Interviewer: The target is a GAF domain-containing protein from Kineosporia, and the sequence may be just one domain of it: MCLRTAQRLNSPVALVSLVDEEGQALPGVFGLAEPWLTERWTPLTHSFCQHVVTSGAPFVVTNAHDDPLVAKNLAIMDLGVIAYAGVPLLSDGRVVGALCAIDHKPRVWTDEQVAELSVLSAEVSQQLGRLLRAN
The starting binder is a minibinder of 67 residues: RKILARFRIPDPGKNIILFFFFFYKDGKYYAVVIIIDVDGDDFDVKKYELDEKEFEKLKEELKALQQ

Structure prediction before any mutation:
Amino acid sequence: MCLRTAQRLNSPVALVSLVDEEGQALPGVFGLAEPWLTERWTPLTHSFCQHVVTSGAPFVVTNAHDDPLVAKNLAIMDLGVIAYAGVPLLSDGRVVGALCAIDHKPRVWTDEQVAELSVLSAEVSQQLGRLLRAN
Amino acid sequence: RKILARFRIPDPGKNIILFFFFFYKDGKYYAVVIIIDVDGDDFDVKKYELDEKEFEKLKEELKALQQ
């Protein structure tokens, strides 16, 4: 999913993130280096996706340095997150995380790109629902 | 619903990471296990219903593994 997301959004990074009150698990990763590729976990200090969960709505950032929600977020330095577009992932009608695309430089995300991200997020949410029911 | 406990259990020999999330819903305990293939862009999810004895036993075993 993340490779396809990155290709469709023309971004160097895409993540599937599942967020709780302490951090985020990254079951899907494309484009991150170590240690994140092996760790598959960050604290909330390194999560933009927490804001998708909190709002229940898309979170779109042209330049993280200019956004008051994330300007001090450690993902800027440690993961190279400068531009971010994230949309909700759902489980049982609840927002549990985000599918996101990330760029290492400032970038405007078009409405069409955000809409495509939402389509891909719905596919991930449906897959998650199928996996949970198969148990 | 509130997560009661969470554990990250790497298995380097199999190149996977397991995340265990425990929660309580409708009088029952549940574990959701996310199985991450570190080499790929793929993961699996399994959900288990547990009684209280099973929950406490598994929680203690996983706590010991995390150090």
What does the binding site look like?

Designer: It has three characters. There is an acidic stretch, Asp20, Glu21 and Glu22, with Glu39 also in the site. There is a greasy area that includes Pro27, Val124, Leu128, Leu131 and Leu132. And there is Arg40, a positive residue that several binder side chains touch. No affinity has been measured for any of these designs; structures and outcomes alike are computed predictions.

Interviewer: How does the starting binder use that site?

Designer: In the model, the binder's Arg6 forms salt bridges with the acidic stretch, and its Arg8 does so with Glu39. Phe19 lies against Ala25, Arg40 and Trp41 of the target. Ile36 and Phe43 cover Pro27, while Val45 meets the leucines. Each step changes the template, the best design so far, and only a predicted improvement is carried forward.

Interviewer: The first step pairs Gly40Thr, in a binder loop, with Asp41Asn, at the start of strand 4. Do they compromise recognition of the target?

Designer: Yes, recognition is predicted to be compromised. Gly40 loses its backbone hydrogen bond to the target's Arg40, and so does the neighbouring Val38. Asp41 had bonded to the backbone of Leu3; Asn41 bonds instead to the backbone of Val29 and to Arg40. A likely reason is that the new bonds don't repay the lost ones, though the pair can't be separated here.

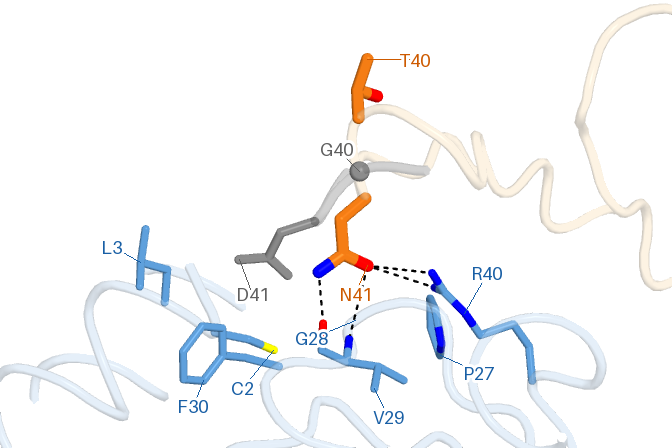
Asp41Asn and Gly40Thr in close-up, old side chains gray, new ones orange and target residues blue, including Leu3, Val29 and Arg40. The close-ups each come from a single predicted structure, whose polar contacts are dashed; the discussion ignores those that don't recur across predictions.

Interviewer: Next come Arg1Lys, at the binder's tip, and Lys46Glu, late in strand 4. Do they strengthen or weaken the complex with the target?

Designer: They weaken it, by prediction. Arg1 sits near the target's Arg94, like charge facing like; Lys1 keeps that charge and now rests against Arg94. Residue 46 stays against Asn135 even as its charge flips from positive to negative. These contacts don't really explain the loss.

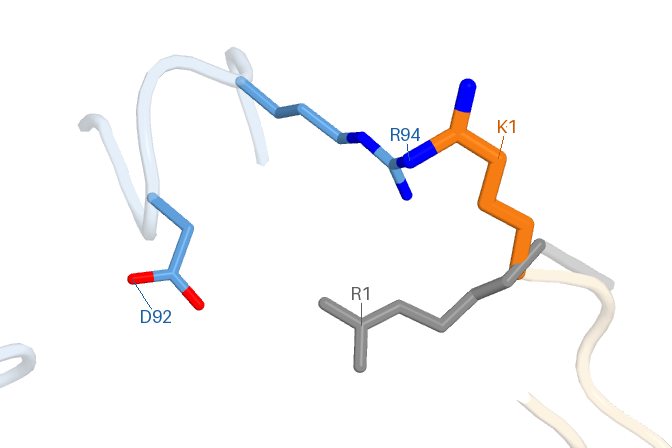
Arg1Lys beside the target's Asp92 and Arg94.

Interviewer: Then Ile36Phe in strand 3, with Asp42Leu in strand 4. Could they cost the binder some of its grip on the target?

Designer: Yes, the predicted grip loosens greatly. Ile36 had been lying against Pro27 and Arg40, and Asp42 only grazed Pro27. With both substitutions the model no longer settles on a placement, so there are no new contacts to read. Perhaps the larger, flat phenylalanine ring doesn't suit a spot shaped around isoleucine, but Asp42Leu could share the blame.

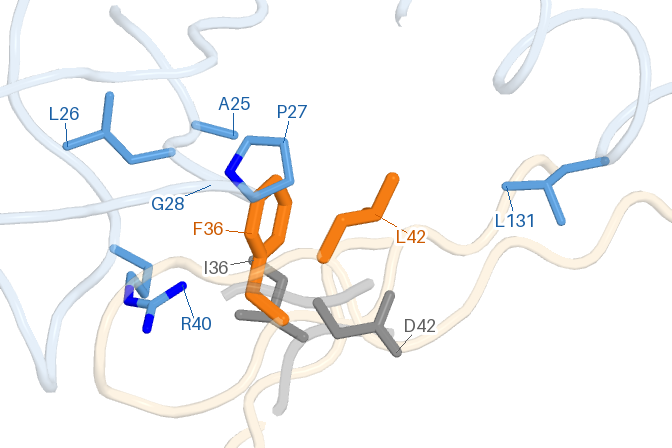
Ile36Phe and Asp42Leu laid onto the earlier design's pose, near Pro27, Arg40 and Leu131.

Interviewer: How would binding shift if the binder took on Phe21Asn in strand 2 together with Phe43Gln and Asp44Ser in strand 4?

Designer: It would likely weaken, and by a large margin. In the template, Phe43 packs against Pro27, while Phe21 and Asp44 make only light contact, with Asp20 and Leu131. The changed binder has no reliable predicted position. One inference is that trading two greasy rings for polar side chains removes cover the site needs; which substitution matters most is unknown.

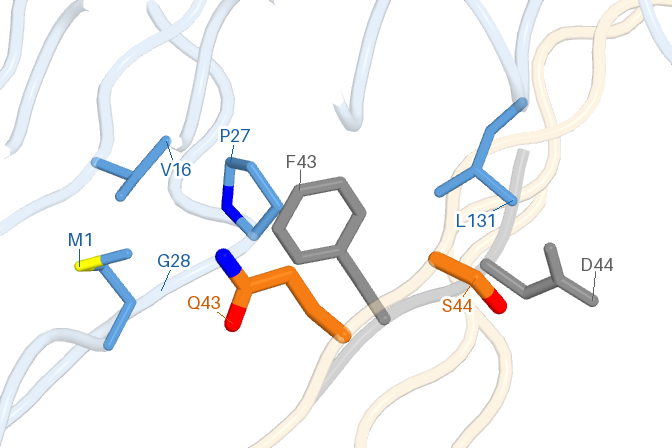
Phe43Gln and Asp44Ser, with Val16, Pro27 and Leu131 of the target among the residues drawn.

Interviewer: Now two small changes of greasy side chain: Ile17Val in strand 2 and Ile34Leu in strand 3. Do they compromise recognition?

Designer: No, recognition is predicted to improve, and both join the template. Ile17 had packed on Arg40; Val17 merely brushes Thr38 and Glu39. Ile34 only skimmed Leu18 and Pro27, whereas Leu34 packs firmly on both. Arg8 drops its bond to the backbone of Thr38. The fuller greasy contact at 34 is a plausible source of the gain, though the two substitutions came together.

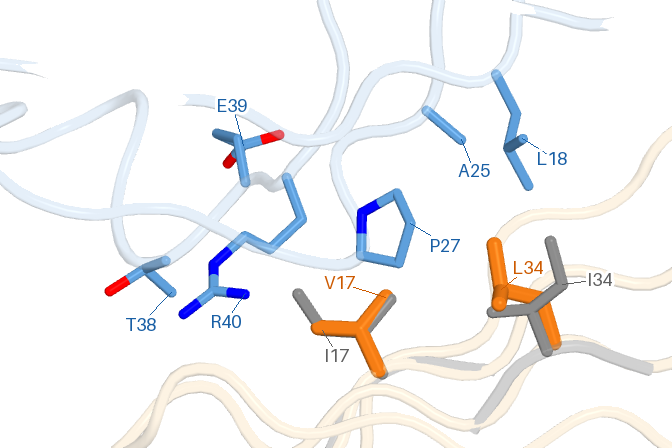
Ile17Val and Ile34Leu, with Leu18, Pro27, Thr38 and Arg40 of the target among the residues drawn.

Interviewer: On that new template, do Phe19His, in strand 2, and Asp44Ser, in strand 4, strengthen or weaken the complex?

Designer: They weaken it severely, according to the prediction. Phe19 lies against Ala25, Arg40 and Trp41; Asp44 just touches Leu131. Afterwards no dependable pose emerges. Histidine is smaller and more polar than phenylalanine, so it probably covers this patch less well, but the serine came along too.

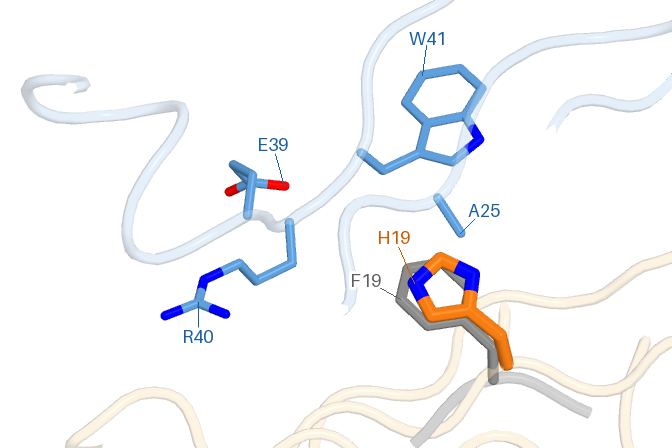
Phe19His near Ala25, Glu39, Arg40 and Trp41 of the target.

Interviewer: The next step combines Arg6Gln in strand 1, Ile36Leu in strand 3 and Phe43Trp in strand 4. Could it cost the binder some of its grip?

Designer: Yes, much of it, by prediction. Arg6 holds Asp20 and Glu22 through salt bridges, Ile36 covers Pro27 and Arg40, and Phe43 covers Pro27 and Leu131. The altered binder can't be placed with confidence. Glutamine has no charge, so it can't form those salt bridges, which may be the main damage. The other two substitutions remain untested by this result.

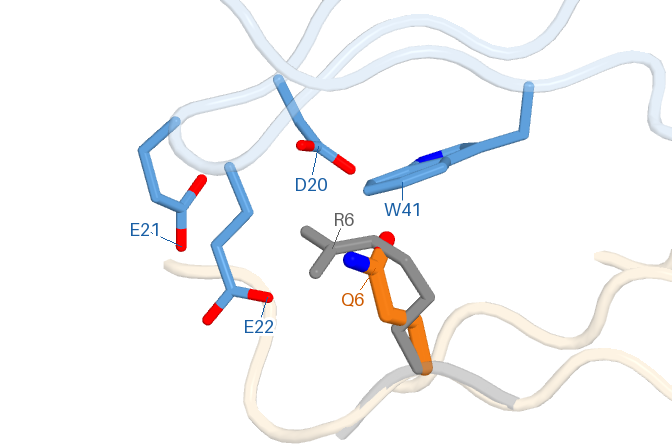
Arg6Gln laid onto the earlier design's pose, beside Asp20, Glu21, Glu22 and Trp41.

Interviewer: How would binding shift with Phe21Trp in strand 2 and Val38Leu in the loop after strand 3?

Designer: It would probably strengthen, so both enter the template. Phe21 only grazed Asp20 and Ala25; Trp21 hydrogen-bonds to Asp20 and packs on Ala25. Leu38 packs on Thr38 and Arg40, where Val38 had packed on Thr38 and bonded to Arg40 through its backbone. Phe43 also gains Leu128. There are costs: Gly40 loses its bond to Arg40, Asp41 its bond to Leu3, and Val45 its contact with Leu128. Larger side chains filling more of the surface may outweigh them.

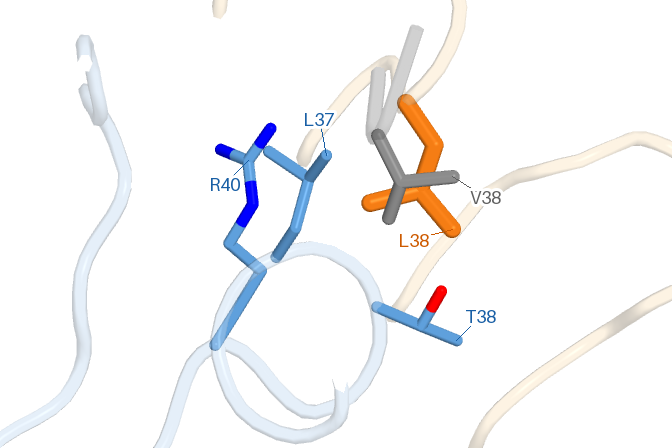
Val38Leu beside Leu37, Thr38 and Arg40 of the target.

Interviewer: Do Phe43Trp and Val45Ile, both in strand 4, compromise recognition?

Designer: No, recognition is predicted to be unaffected. Trp43 touches the same residues as Phe43: Pro27, Gln127, Leu128 and Leu131. Ile45 adds Leu128 and Leu131 to the Leu132 contact that Val45 had, and Asp41 gains a salt bridge with Arg40. The extra contacts bring no predicted benefit, and the model doesn't show why. The template stays put.

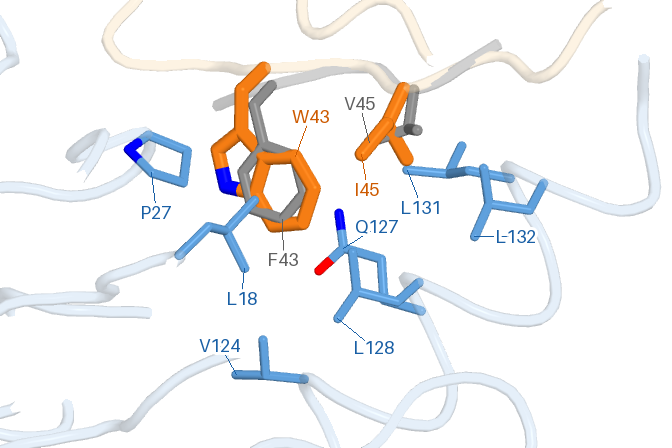
Phe43Trp and Val45Ile against the target's greasy area, including Pro27, Leu128, Leu131 and Leu132.

Interviewer: Asp41Asn returns, this time with Arg1Met. Do they strengthen or weaken the complex?

Designer: Neither, as far as the prediction can tell. Met1 loses the closeness to Arg94, which was a like-charge contact anyway. Asp41 had only light touches, including Pro27 and Val29; Asn41 again bonds to the backbone of Val29 and to Arg40. Those bonds alone don't guarantee a gain, and neither substitution is kept.

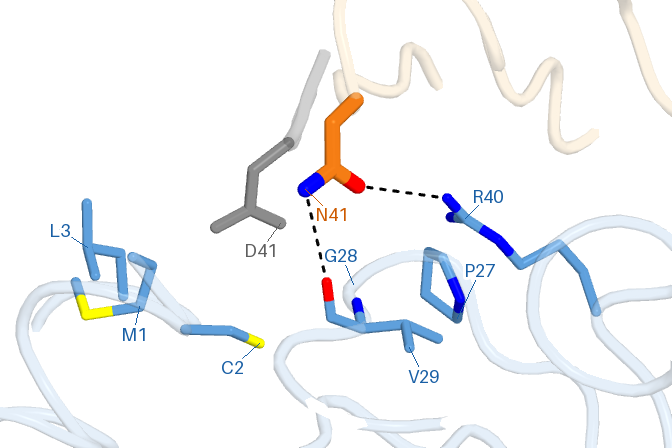
Asp41Asn among target residues including Leu3, Pro27, Val29 and Arg40.

Interviewer: Could Phe19Met and Trp21Tyr, neighbours in strand 2, cost the binder some of its grip?

Designer: Yes, the predicted grip loosens greatly. Met19 keeps Trp41 but gives up Ala25 and Arg40. Tyr21 loses the bond to Asp20 and the packing on Ala25, leaving only faint contact with each. Farther off, Leu34 swaps Pro27 for Leu18, and Phe43 loses Leu128 and Leu131, while Asp41 and Val45 pick up Leu3 and Leu128. A reasonable inference is that both replacements cover less surface than the rings they displace.

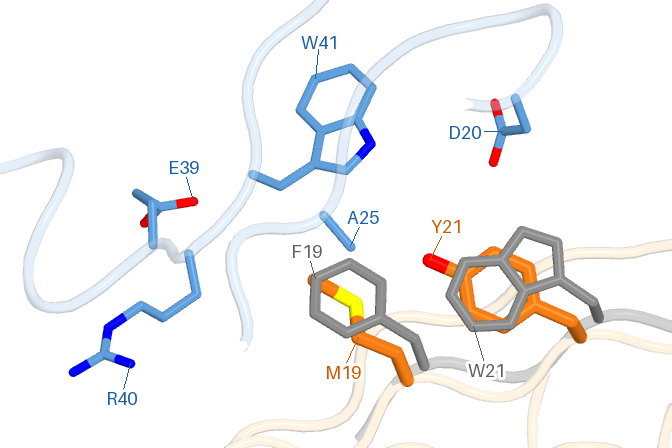
Phe19Met and Trp21Tyr near Asp20, Ala25, Glu39, Arg40 and Trp41.

Interviewer: How would binding shift with Lys14Arg, in a loop, plus Asp41Asn and Phe43Trp in strand 4?

Designer: It would probably strengthen, and all three are carried forward. Residue 14 has no steady contact before or after. Asn41 makes its bonds to the Val29 backbone and Arg40. Trp43 keeps Pro27, Leu128 and Leu131, trading Gln127 for Val124, and Val45 regains Leu128. Phe19 lets go of Arg40. Trading a polar neighbour for a greasy one may suit tryptophan, but since Asp41Asn and Phe43Trp each sat in a neutral pair earlier, the gain can't be pinned on either.

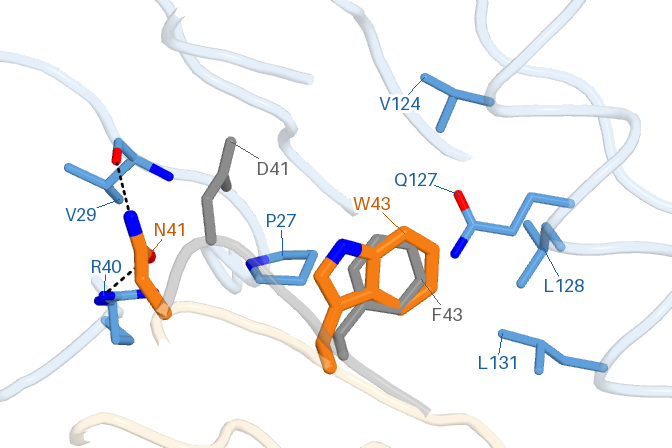
Phe43Trp and Asp41Asn, with Val29, Arg40, Val124 and Leu128 of the target among the residues drawn.

Interviewer: Do Arg1Pro, Leu34Tyr in strand 3 and Leu38Val compromise recognition?

Designer: Yes, recognition is predicted to be badly compromised. Arg1 has no steady contact in this template, but Leu34 packs on Pro27, and Leu38 on Thr38 and Arg40. The new version yields no trustworthy pose. Tyrosine is bulkier and more polar than leucine, so it may fit poorly at 34; Leu38Val, which restores the starting residue, may add to the harm.

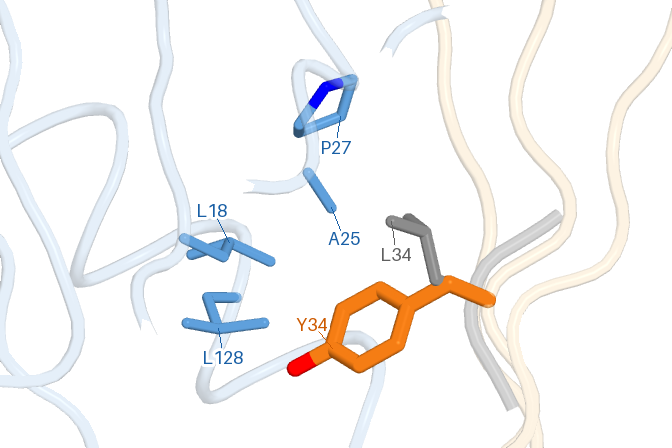
Leu34Tyr laid onto the earlier design's pose, near Leu18, Ala25, Pro27 and Leu128.

Interviewer: Do Ile36Met and Asp44Tyr strengthen or weaken the complex?

Designer: They weaken it a great deal, by prediction. Yet Met36 still packs on Pro27 and Arg40, and Tyr44 touches Leu131 as lightly as Asp44 did. The one listed loss is Trp43's contact with Leu131. That seems too little to explain so large a drop.

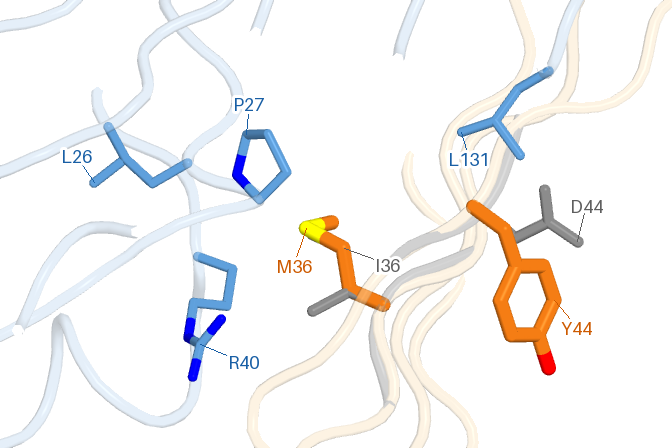
Ile36Met and Asp44Tyr near Leu26, Pro27, Arg40 and Leu131.

Interviewer: Could Arg1Ala, Arg8Tyr in strand 1 and Ile36Leu cost the binder some of its grip?

Designer: Yes, the loss of grip is predicted to be large. Arg8 bonds to the backbone of Glu39 and packs on Glu39 and Trp41; Ile36 covers Pro27 and Arg40. With the three substitutions, the binder's placement becomes uncertain. Tyrosine lacks the positive charge that suits a spot beside Glu39, a likely part of the problem, though Ile36Leu is present too.

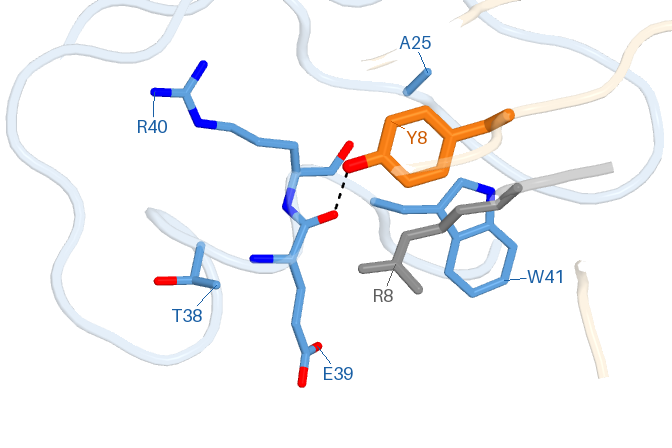
Arg8Tyr near Ala25, Thr38, Glu39, Arg40 and Trp41.

Interviewer: How would binding shift with Arg6Lys and Ile36Lys?

Designer: It would likely weaken, again by a wide margin. Arg6 pairs with Asp20, Glu21 and Glu22, and Ile36 packs on Pro27 and Arg40. The model finds no convincing pose for the double change. Lys6 keeps its positive charge, so the likelier culprit is Lys36, which puts a charge beside Pro27 and the like-charged Arg40. That remains an inference.

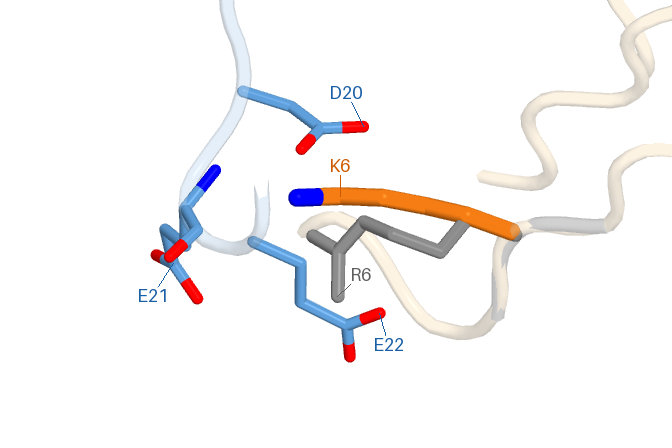
Arg6Lys laid onto the earlier design's pose, beside Asp20, Glu21 and Glu22.

Interviewer: Which design ends up best?

Designer: The template from the step with Lys14Arg, Asp41Asn and Phe43Trp. It also carries Ile17Val, Ile34Leu, Phe21Trp and Val38Leu, and is predicted to bind far better than the start: RKILARFRIPDPGRNIVLFFWFFYKDGKYYAVVLIIDLDGNDWDVKKYELDEKEFEKLKEELKALQQ

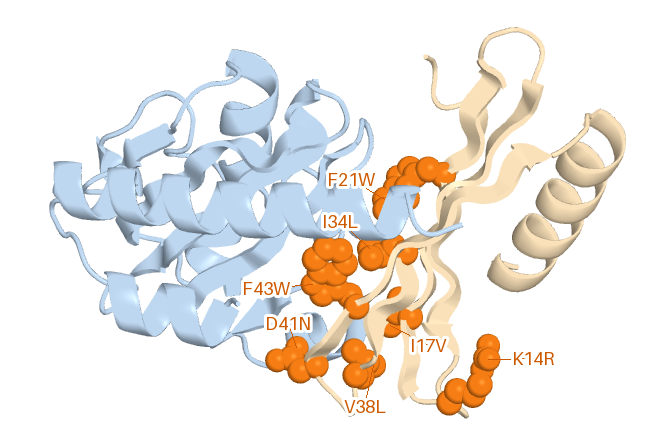
The whole final complex, target pale blue and binder pale orange, with side chains that differ from the start shown as orange spheres.

Interviewer: So what does this target want from a binder?

Designer: The predictions favor arginine at 6 and 8, facing the acidic stretch and Glu39. Losing the charge at either position came with a large drop, and even lysine at 6 fell within a failing pair. They favor large aromatics in strand 2: phenylalanine at 19, tryptophan at 21. Histidine or methionine at 19, and asparagine or tyrosine at 21, all appeared in much weaker designs.

For the greasy area, they favor leucine at 34, isoleucine at 36 and an aromatic at 43, with valine at 45 serving well and isoleucine there no better. Position 36 looks strict: phenylalanine, leucine, methionine and lysine each came with a heavy loss, though always alongside other substitutions. At 43, tryptophan's value depends on its company, while glutamine appeared only in a failure.

Near Arg40, leucine at 38 and asparagine at 41 belong to the best design, but asparagine also appeared in a weaker pair and a neutral one, so its benefit is uncertain. What to avoid is clearer: polar or charged side chains against the greasy area, and loss of positive charge opposite the acids.